The surface that this antibody Fv covers on the transcription elongation factor GreA, from Pseudomonadota, is an acidic loop and its neighbouring strands, with hydrophobic side chains lying among the charges. All structures and binding effects described here are computed by a prediction model, and none is measured at the bench.

Target sequence: MIDVTKMPNNGRVIFGATVTVLNLDSDEEQTYRIVGDDEADFKQNLISVNSPIARGLIGKEEDDVVVIKTPGGEVEFEVIKVEYL

Starting design: VH: QVQLVESGPGLVQPSQSLSITCTVSGFSLSDVNIHWVRQSPGKGLEWLGVIHLGGVTRYNAAFISRLSITKDNSKSQVFFKMNSLQPNDTAVYYCDRILYTEQIEDYWGQGTLVTVSA VL: DVLMTQSPLSLPVSLGDQASISCRSSQTFLDINGDTHLEWYLQKPGQSPKLLIYKVSNRYYGVPDRFSGSGSGTDFTLKISRVEAEDLGVYYCFQRSSGSRTFGGGTKLEIK

Backbone model:
Amino acid sequence: MIDVTKMPNNGRVIFGATVTVLNLDSDEEQTYRIVGDDEADFKQNLISVNSPIARGLIGKEEDDVVVIKTPGGEVEFEVIKVEYL
Amino acid sequence: QVQLVESGPGLVQPSQSLSITCTVSGFSLSDVNIHWVRQSPGKGLEWLGVIHLGGVTRYNAAFISRLSITKDNSKSQVFFKMNSLQPNDTAVYYCDRILYTEQIEDYWGQGTLVTVSA
Amino acid sequence: DVLMTQSPLSLPVSLGDQASISCRSSQTFLDINGDTHLEWYLQKPGQSPKLLIYKVSNRYYGVPDRFSGSGSGTDFTLKISRVEAEDLGVYYCFQRSSGSRTFGGGTKLEIK
Repeated sequence: MIDVTKMPNNGRVIFGATVTVLNLDSDEEQTYRIVGDDEADFKQNLISVNSPIARGLIGKEEDDVVVIKTPGGEVEFEVIKVEYL
Repeated sequence: QVQLVESGPGLVQPSQSLSITCTVSGFSLSDVNIHWVRQSPGKGLEWLGVIHLGGVTRYNAAFISRLSITKDNSKSQVFFKMNSLQPNDTAVYYCDRILYTEQIEDYWGQGTLVTVSA
Repeated sequence: DVLMTQSPLSLPVSLGDQASISCRSSQTFLDINGDTHLEWYLQKPGQSPKLLIYKVSNRYYGVPDRFSGSGSGTDFTLKISRVEAEDLGVYYCFQRSSGSRTFGGGTKLEIK
């Protein structure tokens, strides 16, 4: 797996990235870290790379707006900040 | 000092458009969401819409056909425009700065009265 | 839209009394994370509304601990354990959900 702390941050969401999004439906900022299935813990904002949210965010850049379909419904996020921590 | 000041026309004739400017100071407009709310004797408080920090807007479904919110971050101004006003649009119009983060910050302007003549 | 109904419309109290204000929604309004975005605002005479409570029970910065919010589903309550003169005014509940934002009709807290 990629160690994002060794990569220049070009603002693109990749595995291991820490992503701050604005939920355009709730007006709430949320920060997620994209991790493997074994590390996922939604209560700690560690989302599986295979989750609907992470799949929608991978490959996106700061300022992108994405629509994500989840079992709980549709949500729009704006990508505010991408960090490789 | 965080401050929001609404500037509007005061009096509007029926079927005309309303333009209100909210001028923000003390913070960057690119870091916050700006909501618009009105208060009238007949309907109390009504949420009208929001422009988010990144410029994306959402509108109350009852107003979406006649409401437009835009902003200019460099001028620290948010522009509220509503078309086809009628007497029941008479209200105090507020802009409200809020961003739902770990440290929520909520600030309201003092409001501007808009009267639509009967 | 999610409709918000407050009761009572007017709540006369004596200073030092406990006050309880009810807000009922027409349906549940959970976001995709399971959070309920229910807020309480106070509008004092001649002033703009001020945020008191967010996410049902969290006090906004500077709000005294005599204010408490509670509830779930469609039923929500704001309590003031010991009413002070500065607490007088109109209280509004407010919901934020998928594309919907609605205020309750207000509850006026006033001296008997």

Binder residues are marked HC (heavy chain) or LC (light chain) and numbered sequentially along each chain; unmarked residues belong to the target. At the start, HC R58 forms salt bridges with D25 and E76, LC R96 and LC R101 with D27, and LC K55 with E28, while HC H52 rests against L22 and L24. This design is the first lead.

What does HC N33R do in the first trial? Predicted binding is much weaker. The asparagine in CDR-H1 only grazes L22 and D27, and with arginine no reliable complex emerges. Despite the acidic surroundings, there may be too little room for so long a side chain.

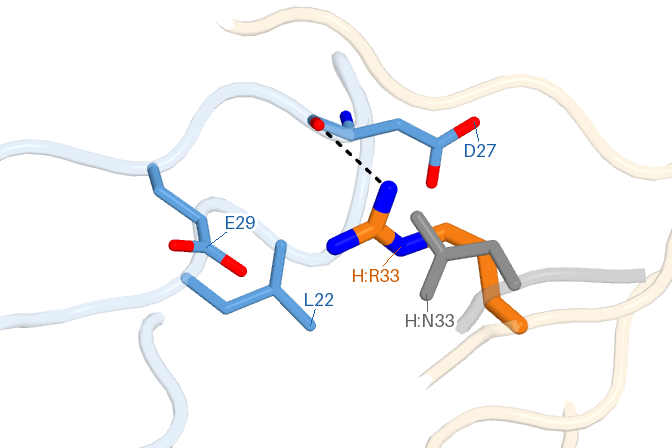
HC N33R is shown with the old side chain in gray, the new one in orange, and target L22, D27 and E29 in blue. Throughout, dashed lines are the polar contacts of just the one model drawn; the discussion ignores those that don't recur across predictions.

How do HC V56T, HC Y100A and LC D31S fare together? They come out far behind in the prediction, without a dependable pose. HC V56 is peripheral and LC D31 sits near the like-charged E28, whereas HC Y100 lies against D27 and E28 and makes a backbone hydrogen bond with E29. Losing that ring is a plausible cause, though this trial cannot isolate it.

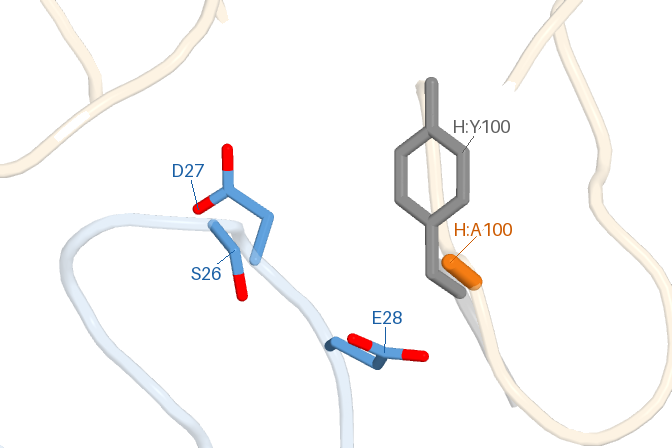
HC Y100A is shown beside target S26, D27 and E28.

What about HC V56F with LC S97N? The pair is predicted to be neutral and is not kept. The phenylalanine settles against L24, which the valine only brushes, while LC position 97 stays at the fringe of D25. An added contact need not improve a design.

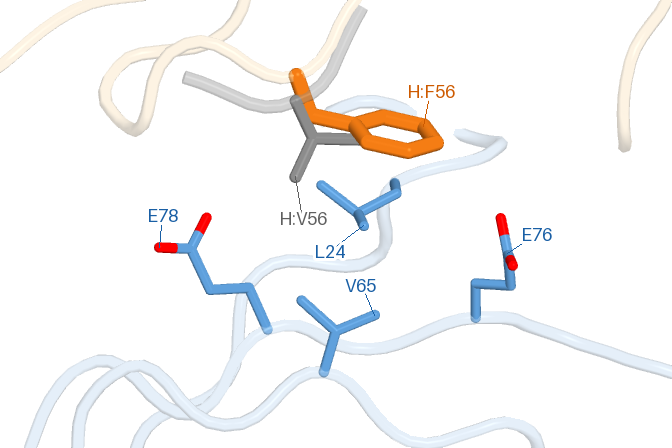
HC V56F appears with target L24, V65, E76 and E78.

What follows from HC I98S and LC G99A? Predicted binding is stronger, and this variant becomes the current lead. Neither position holds a steady contact before or after, but LC R101 gains a hydrogen bond to the backbone of L24. The effect may be indirect, through the shape of the CDR3 loops.

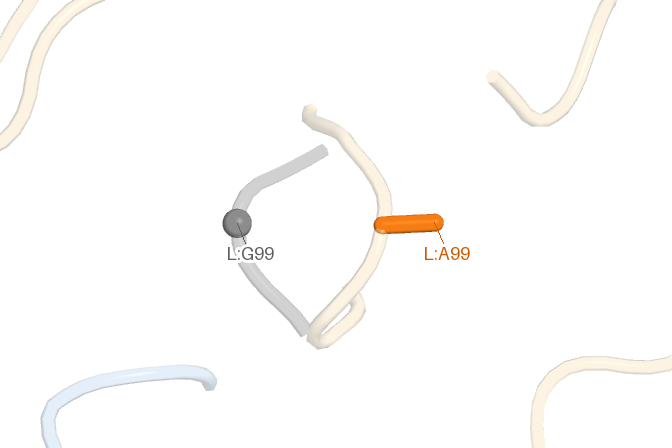
LC G99A is shown with the old binder laid onto the new pose and no target residue close enough to draw.

How does the new lead respond to HC R58D with LC S97N? It is predicted to bind much worse. HC R58, in CDR-H2, pairs with D25 and E76, leans on L24 and hydrogen bonds to its backbone; LC S97 hardly reaches D25. The variant has no convincing pose, possibly because aspartate repels the two acids.

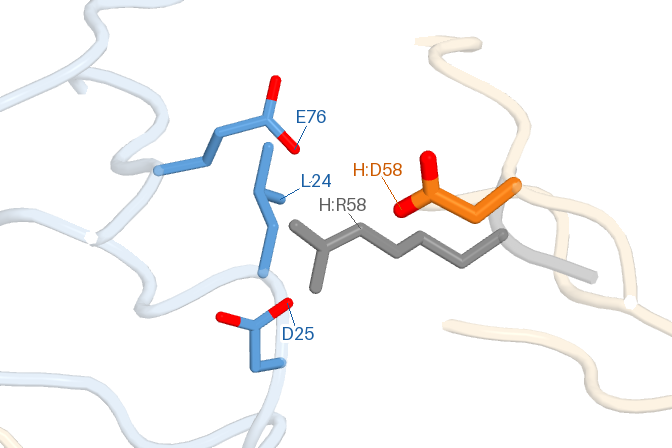
HC R58D is drawn with target L24, D25 and E76.

What happens with HC G54R and LC S97T? They are predicted to be strongly deleterious. The original residues only skim E78 and D25, respectively, and the variant cannot be placed reliably, so the contacts offer no explanation. CDR-H2 may depend on the small size or flexibility of glycine.

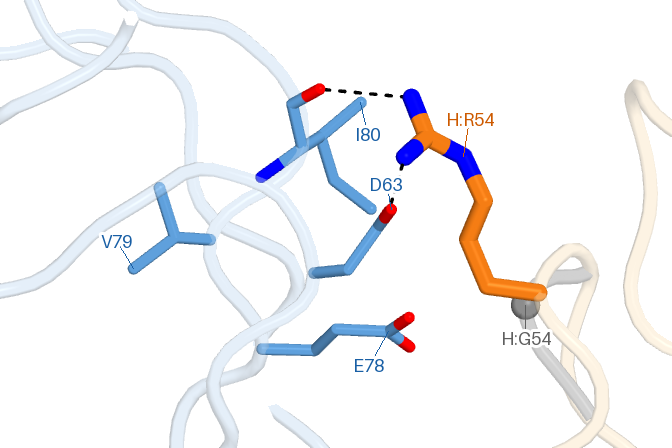
HC G54R is shown near target D63, E78, V79 and I80.

What is the effect of LC K55G alone? Predicted binding is much weaker. Glycine removes the salt bridge from CDR-L2 to E28, and no trustworthy pose remains. The lysine may matter all the more because LC D31 and LC D35 put negative charge near that same glutamate.

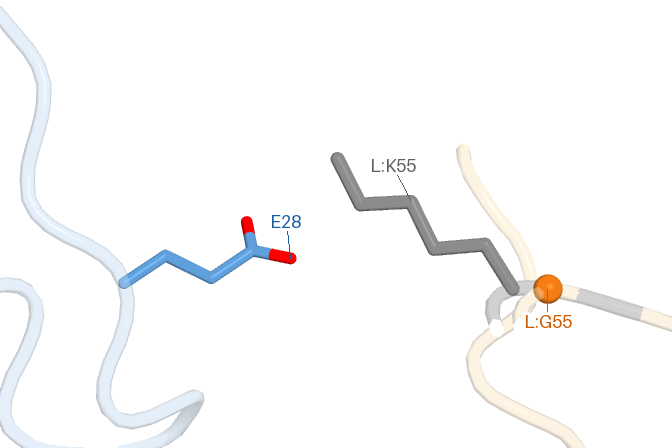
LC K55G appears beside target E28.

And HC R58D by itself? It comes out far behind in the prediction, again without a reliable pose. Replacing the partner of D25 and E76 with an acid is therefore enough to do the damage, with no help from LC S97N.

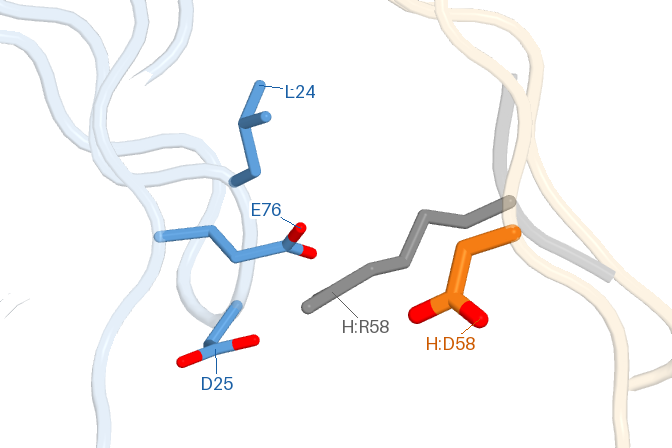
The single mutation HC R58D is shown with target L24, D25 and E76.

Where do HC N33D and LC S98D leave the design? It is predicted to bind worse. HC D33 brings a like charge next to D27, and LC D98 loosens the contact that serine makes with D25. HC H52 also loses its hydrogen bond to D27, and HC V56 and HC Y100 slip off L24 and D27, respectively. Repulsion from the acidic loop is a reasonable inference.

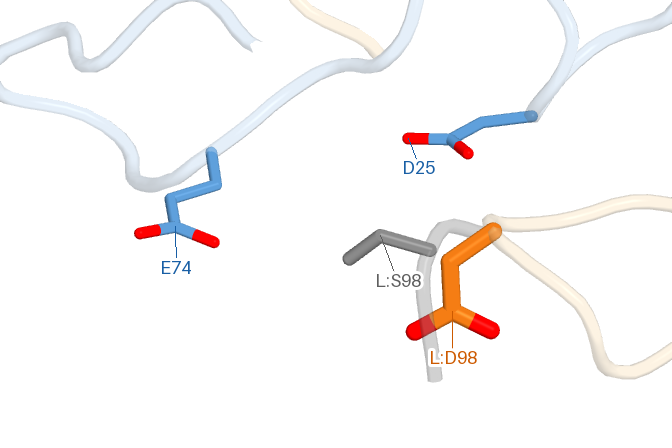
LC S98D is drawn with target D25 and E74.

What comes of combining HC L99K, LC F29L and LC R101H? The set is predicted to be beneficial and joins the current lead. HC K99 forms a salt bridge with E29, where leucine has no steady contact. LC H101 keeps the hydrogen bond to the D25 backbone but gives up arginine's links to L24 and D27, while HC S98 and HC N33 now engage D27. LC position 29 stays off the target. The new charge pair may help, but no mutation is tested alone.

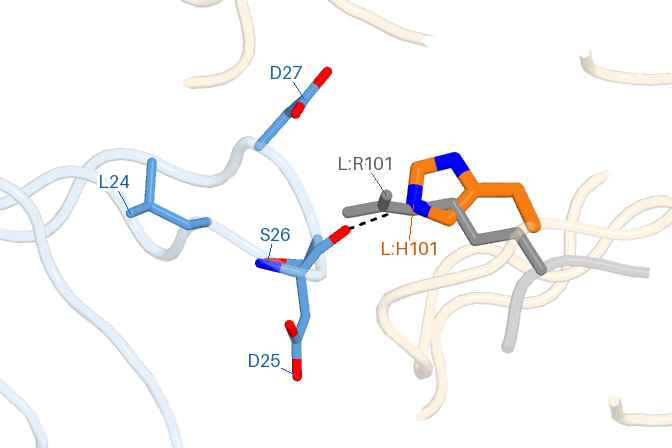
LC R101H is shown along target L24, D25, S26 and D27.

How do HC R58Y, LC I32V and LC H37K compare with that lead? Predicted binding is much weaker. Tyrosine touches L24 and hydrogen bonds to E76 but cannot supply arginine's salt bridges, and the shorter valine keeps V75 while losing F77. LC K37 gains a salt bridge with E28, yet HC K99 loses its own with E29, so the exchange appears to be a poor one.

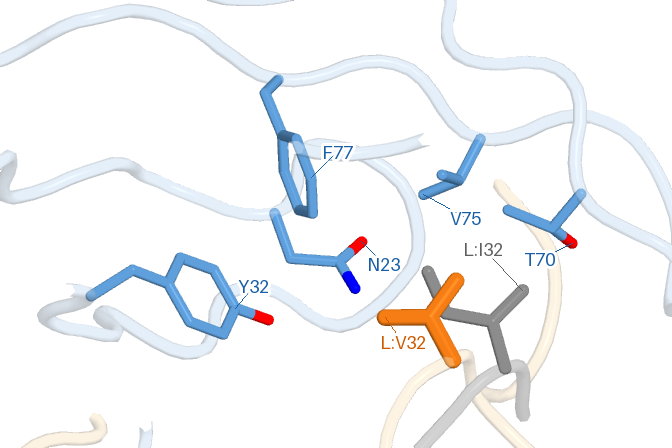
LC I32V appears among target N23, Y32, T70, V75 and F77.

What do HC L53I, HC Y100H and LC H101N bring? The variant is predicted to bind worse. All three positions keep their contacts, and the isoleucine even adds I80, so the local picture does not explain the result. One clue is that HC K99 again parts from E29.

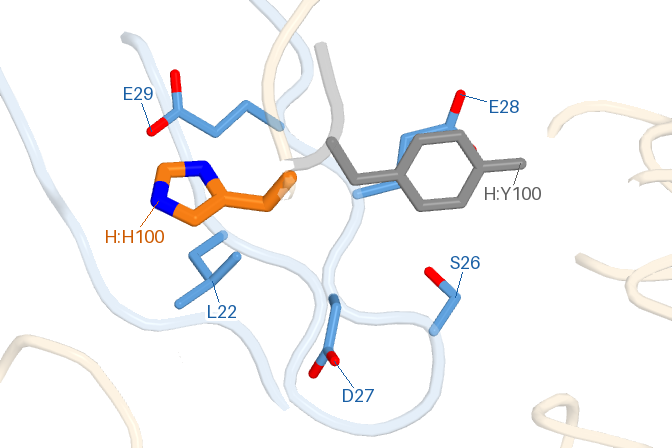
HC Y100H is shown with target L22, S26, D27, E28 and E29.

What if the mutations are HC L53I, HC R58M and LC S98N? They come out far behind in the prediction. Methionine lies against L24 but has no charge for D25 or E76, isoleucine only brushes L22, and LC position 98 stays marginal. The salt bridges of HC K99 and LC R96 vanish too, suggesting a broad loss of charge pairing.

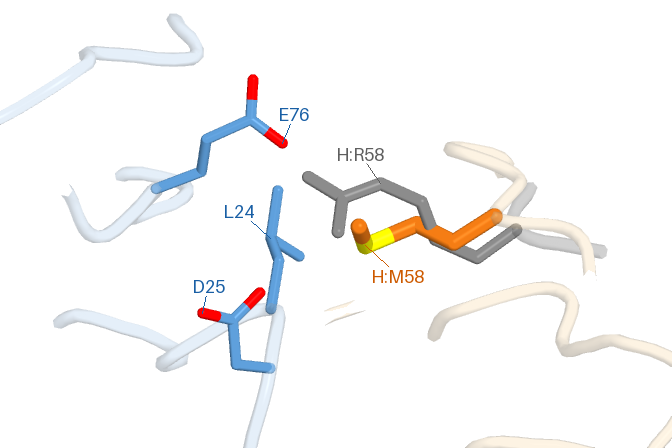
HC R58M is drawn beside target L24, D25 and E76.

How does a trial of HC L53V, HC S98P and LC S98Y turn out? It is predicted to be strongly deleterious. The tyrosine reaches G72 and V75, but valine loses L22 and proline loses serine's hydrogen bond to D27. HC K99, HC Y100 and HC T101 all give up contacts with E29, perhaps because proline reshapes CDR-H3.

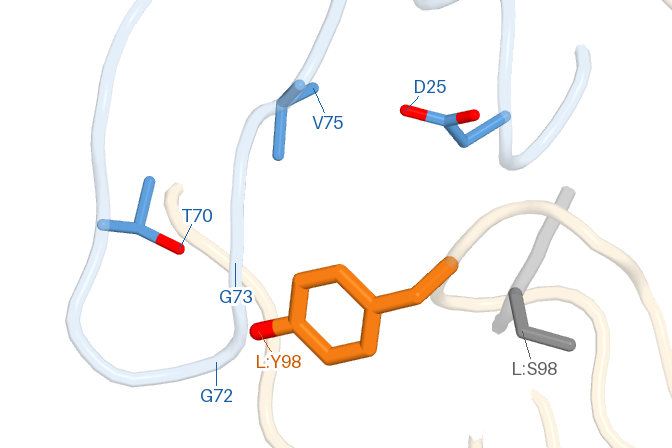
LC S98Y appears with target D25, T70, G72, G73 and V75.

What does LC N33L do alone? It comes out ahead in the prediction and is carried forward. The asparagine in CDR-L1 hydrogen bonds to Q30 and Y32, whereas leucine nestles against I53 in the helix and F77 on a strand. LC I32 gains contact with G72, G73 and E74, and LC D31 no longer sits close to E28. This patch seems to suit a hydrophobic side chain better than a polar one.

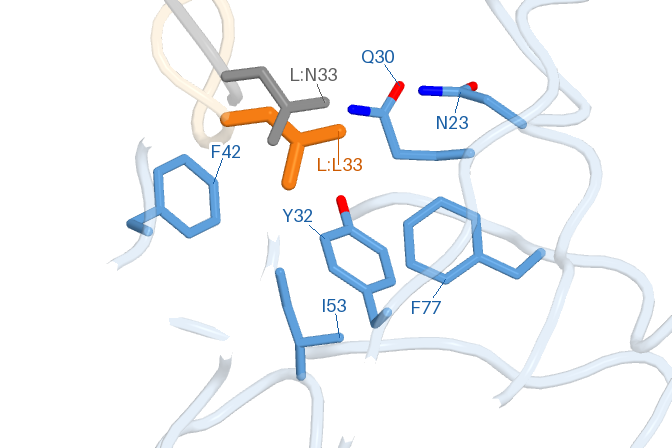
LC N33L is shown among target Q30, Y32, F42, I53 and F77.

What results from HC N33V, LC H37K and LC H101N? The design is predicted to bind much worse. Valine still touches D27, but lysine keeps only S26 of histidine's contacts and forms no salt bridge with E28. LC N101 lets go of the D25 backbone, and HC K99 loses E29. A positive charge near an acid does not guarantee a pair.

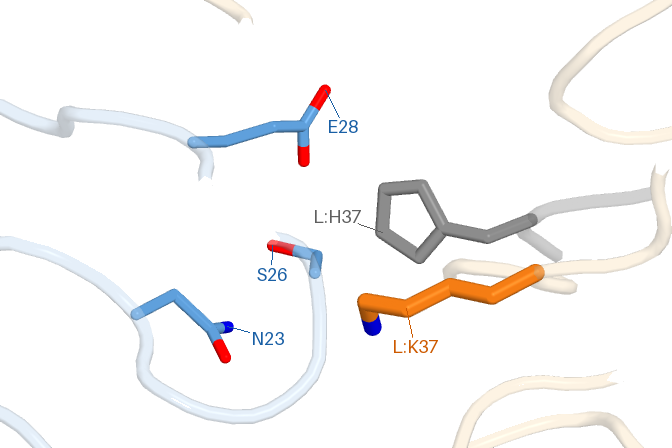
LC H37K is drawn with target N23, S26 and E28.

How do HC N33D, HC G54L and HC R58E perform? Predicted binding is much weaker, and no credible pose is found. Acids replace the residues that meet D27 and E76, and leucine adds bulk near E78. Repulsion would fit the earlier trials, although the three effects cannot be separated.

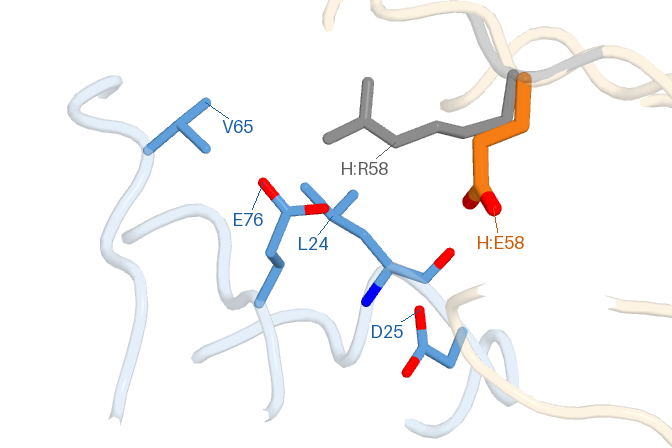
HC R58E is shown with the variant laid onto the earlier design's pose, near target L24, D25, V65 and E76.

The best design overall carries HC I98S, HC L99K, LC F29L, LC N33L, LC G99A and LC R101H. It is predicted to bind much better than the start, with moderate confidence in the modelled interface.

Final design: VH: QVQLVESGPGLVQPSQSLSITCTVSGFSLSDVNIHWVRQSPGKGLEWLGVIHLGGVTRYNAAFISRLSITKDNSKSQVFFKMNSLQPNDTAVYYCDRSKYTEQIEDYWGQGTLVTVSA VL: DVLMTQSPLSLPVSLGDQASISCRSSQTLLDILGDTHLEWYLQKPGQSPKLLIYKVSNRYYGVPDRFSGSGSGTDFTLKISRVEAEDLGVYYCFQRSSASHTFGGGTKLEIK

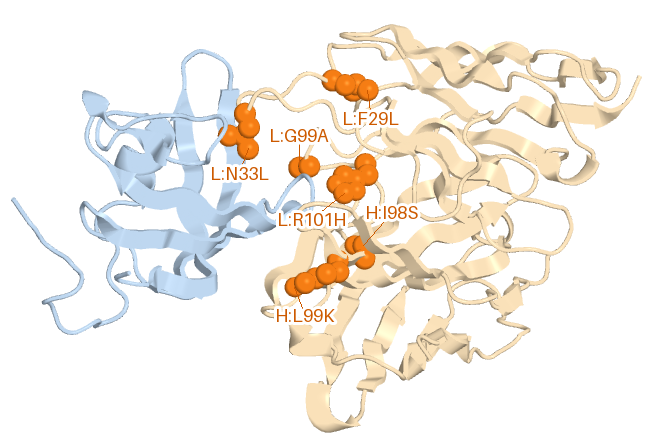
The whole final complex is shown with the target in pale blue, the binder in pale orange and the side chains that differ from the start as orange spheres.

Against this target, the predictions favor positive charges placed where they can pair with particular acids: HC R58 with E76, LC K55 with E28, LC R96 with D27 and HC K99 with E29. Single mutations support the first two most directly. Around D27 they favor polar side chains, namely HC N33, HC H35, HC H52 and HC S98, with HC Y100 lying along D27 to E29 and LC H101 holding the D25 backbone. Hydrophobic residues suit the flanks: HC L53 on L22, HC V56 on L24, LC I32 on V75, and LC L33 on I53 and F77.

The predictions disfavor replacing HC R58, stripping away LC K55, putting arginine at HC position 33 and facing the acidic loop with new acids. With less certainty, since these mutations come in groups, they also argue against bulk at HC position 54 and against CDR-H3 changes that loosen its hold on E29.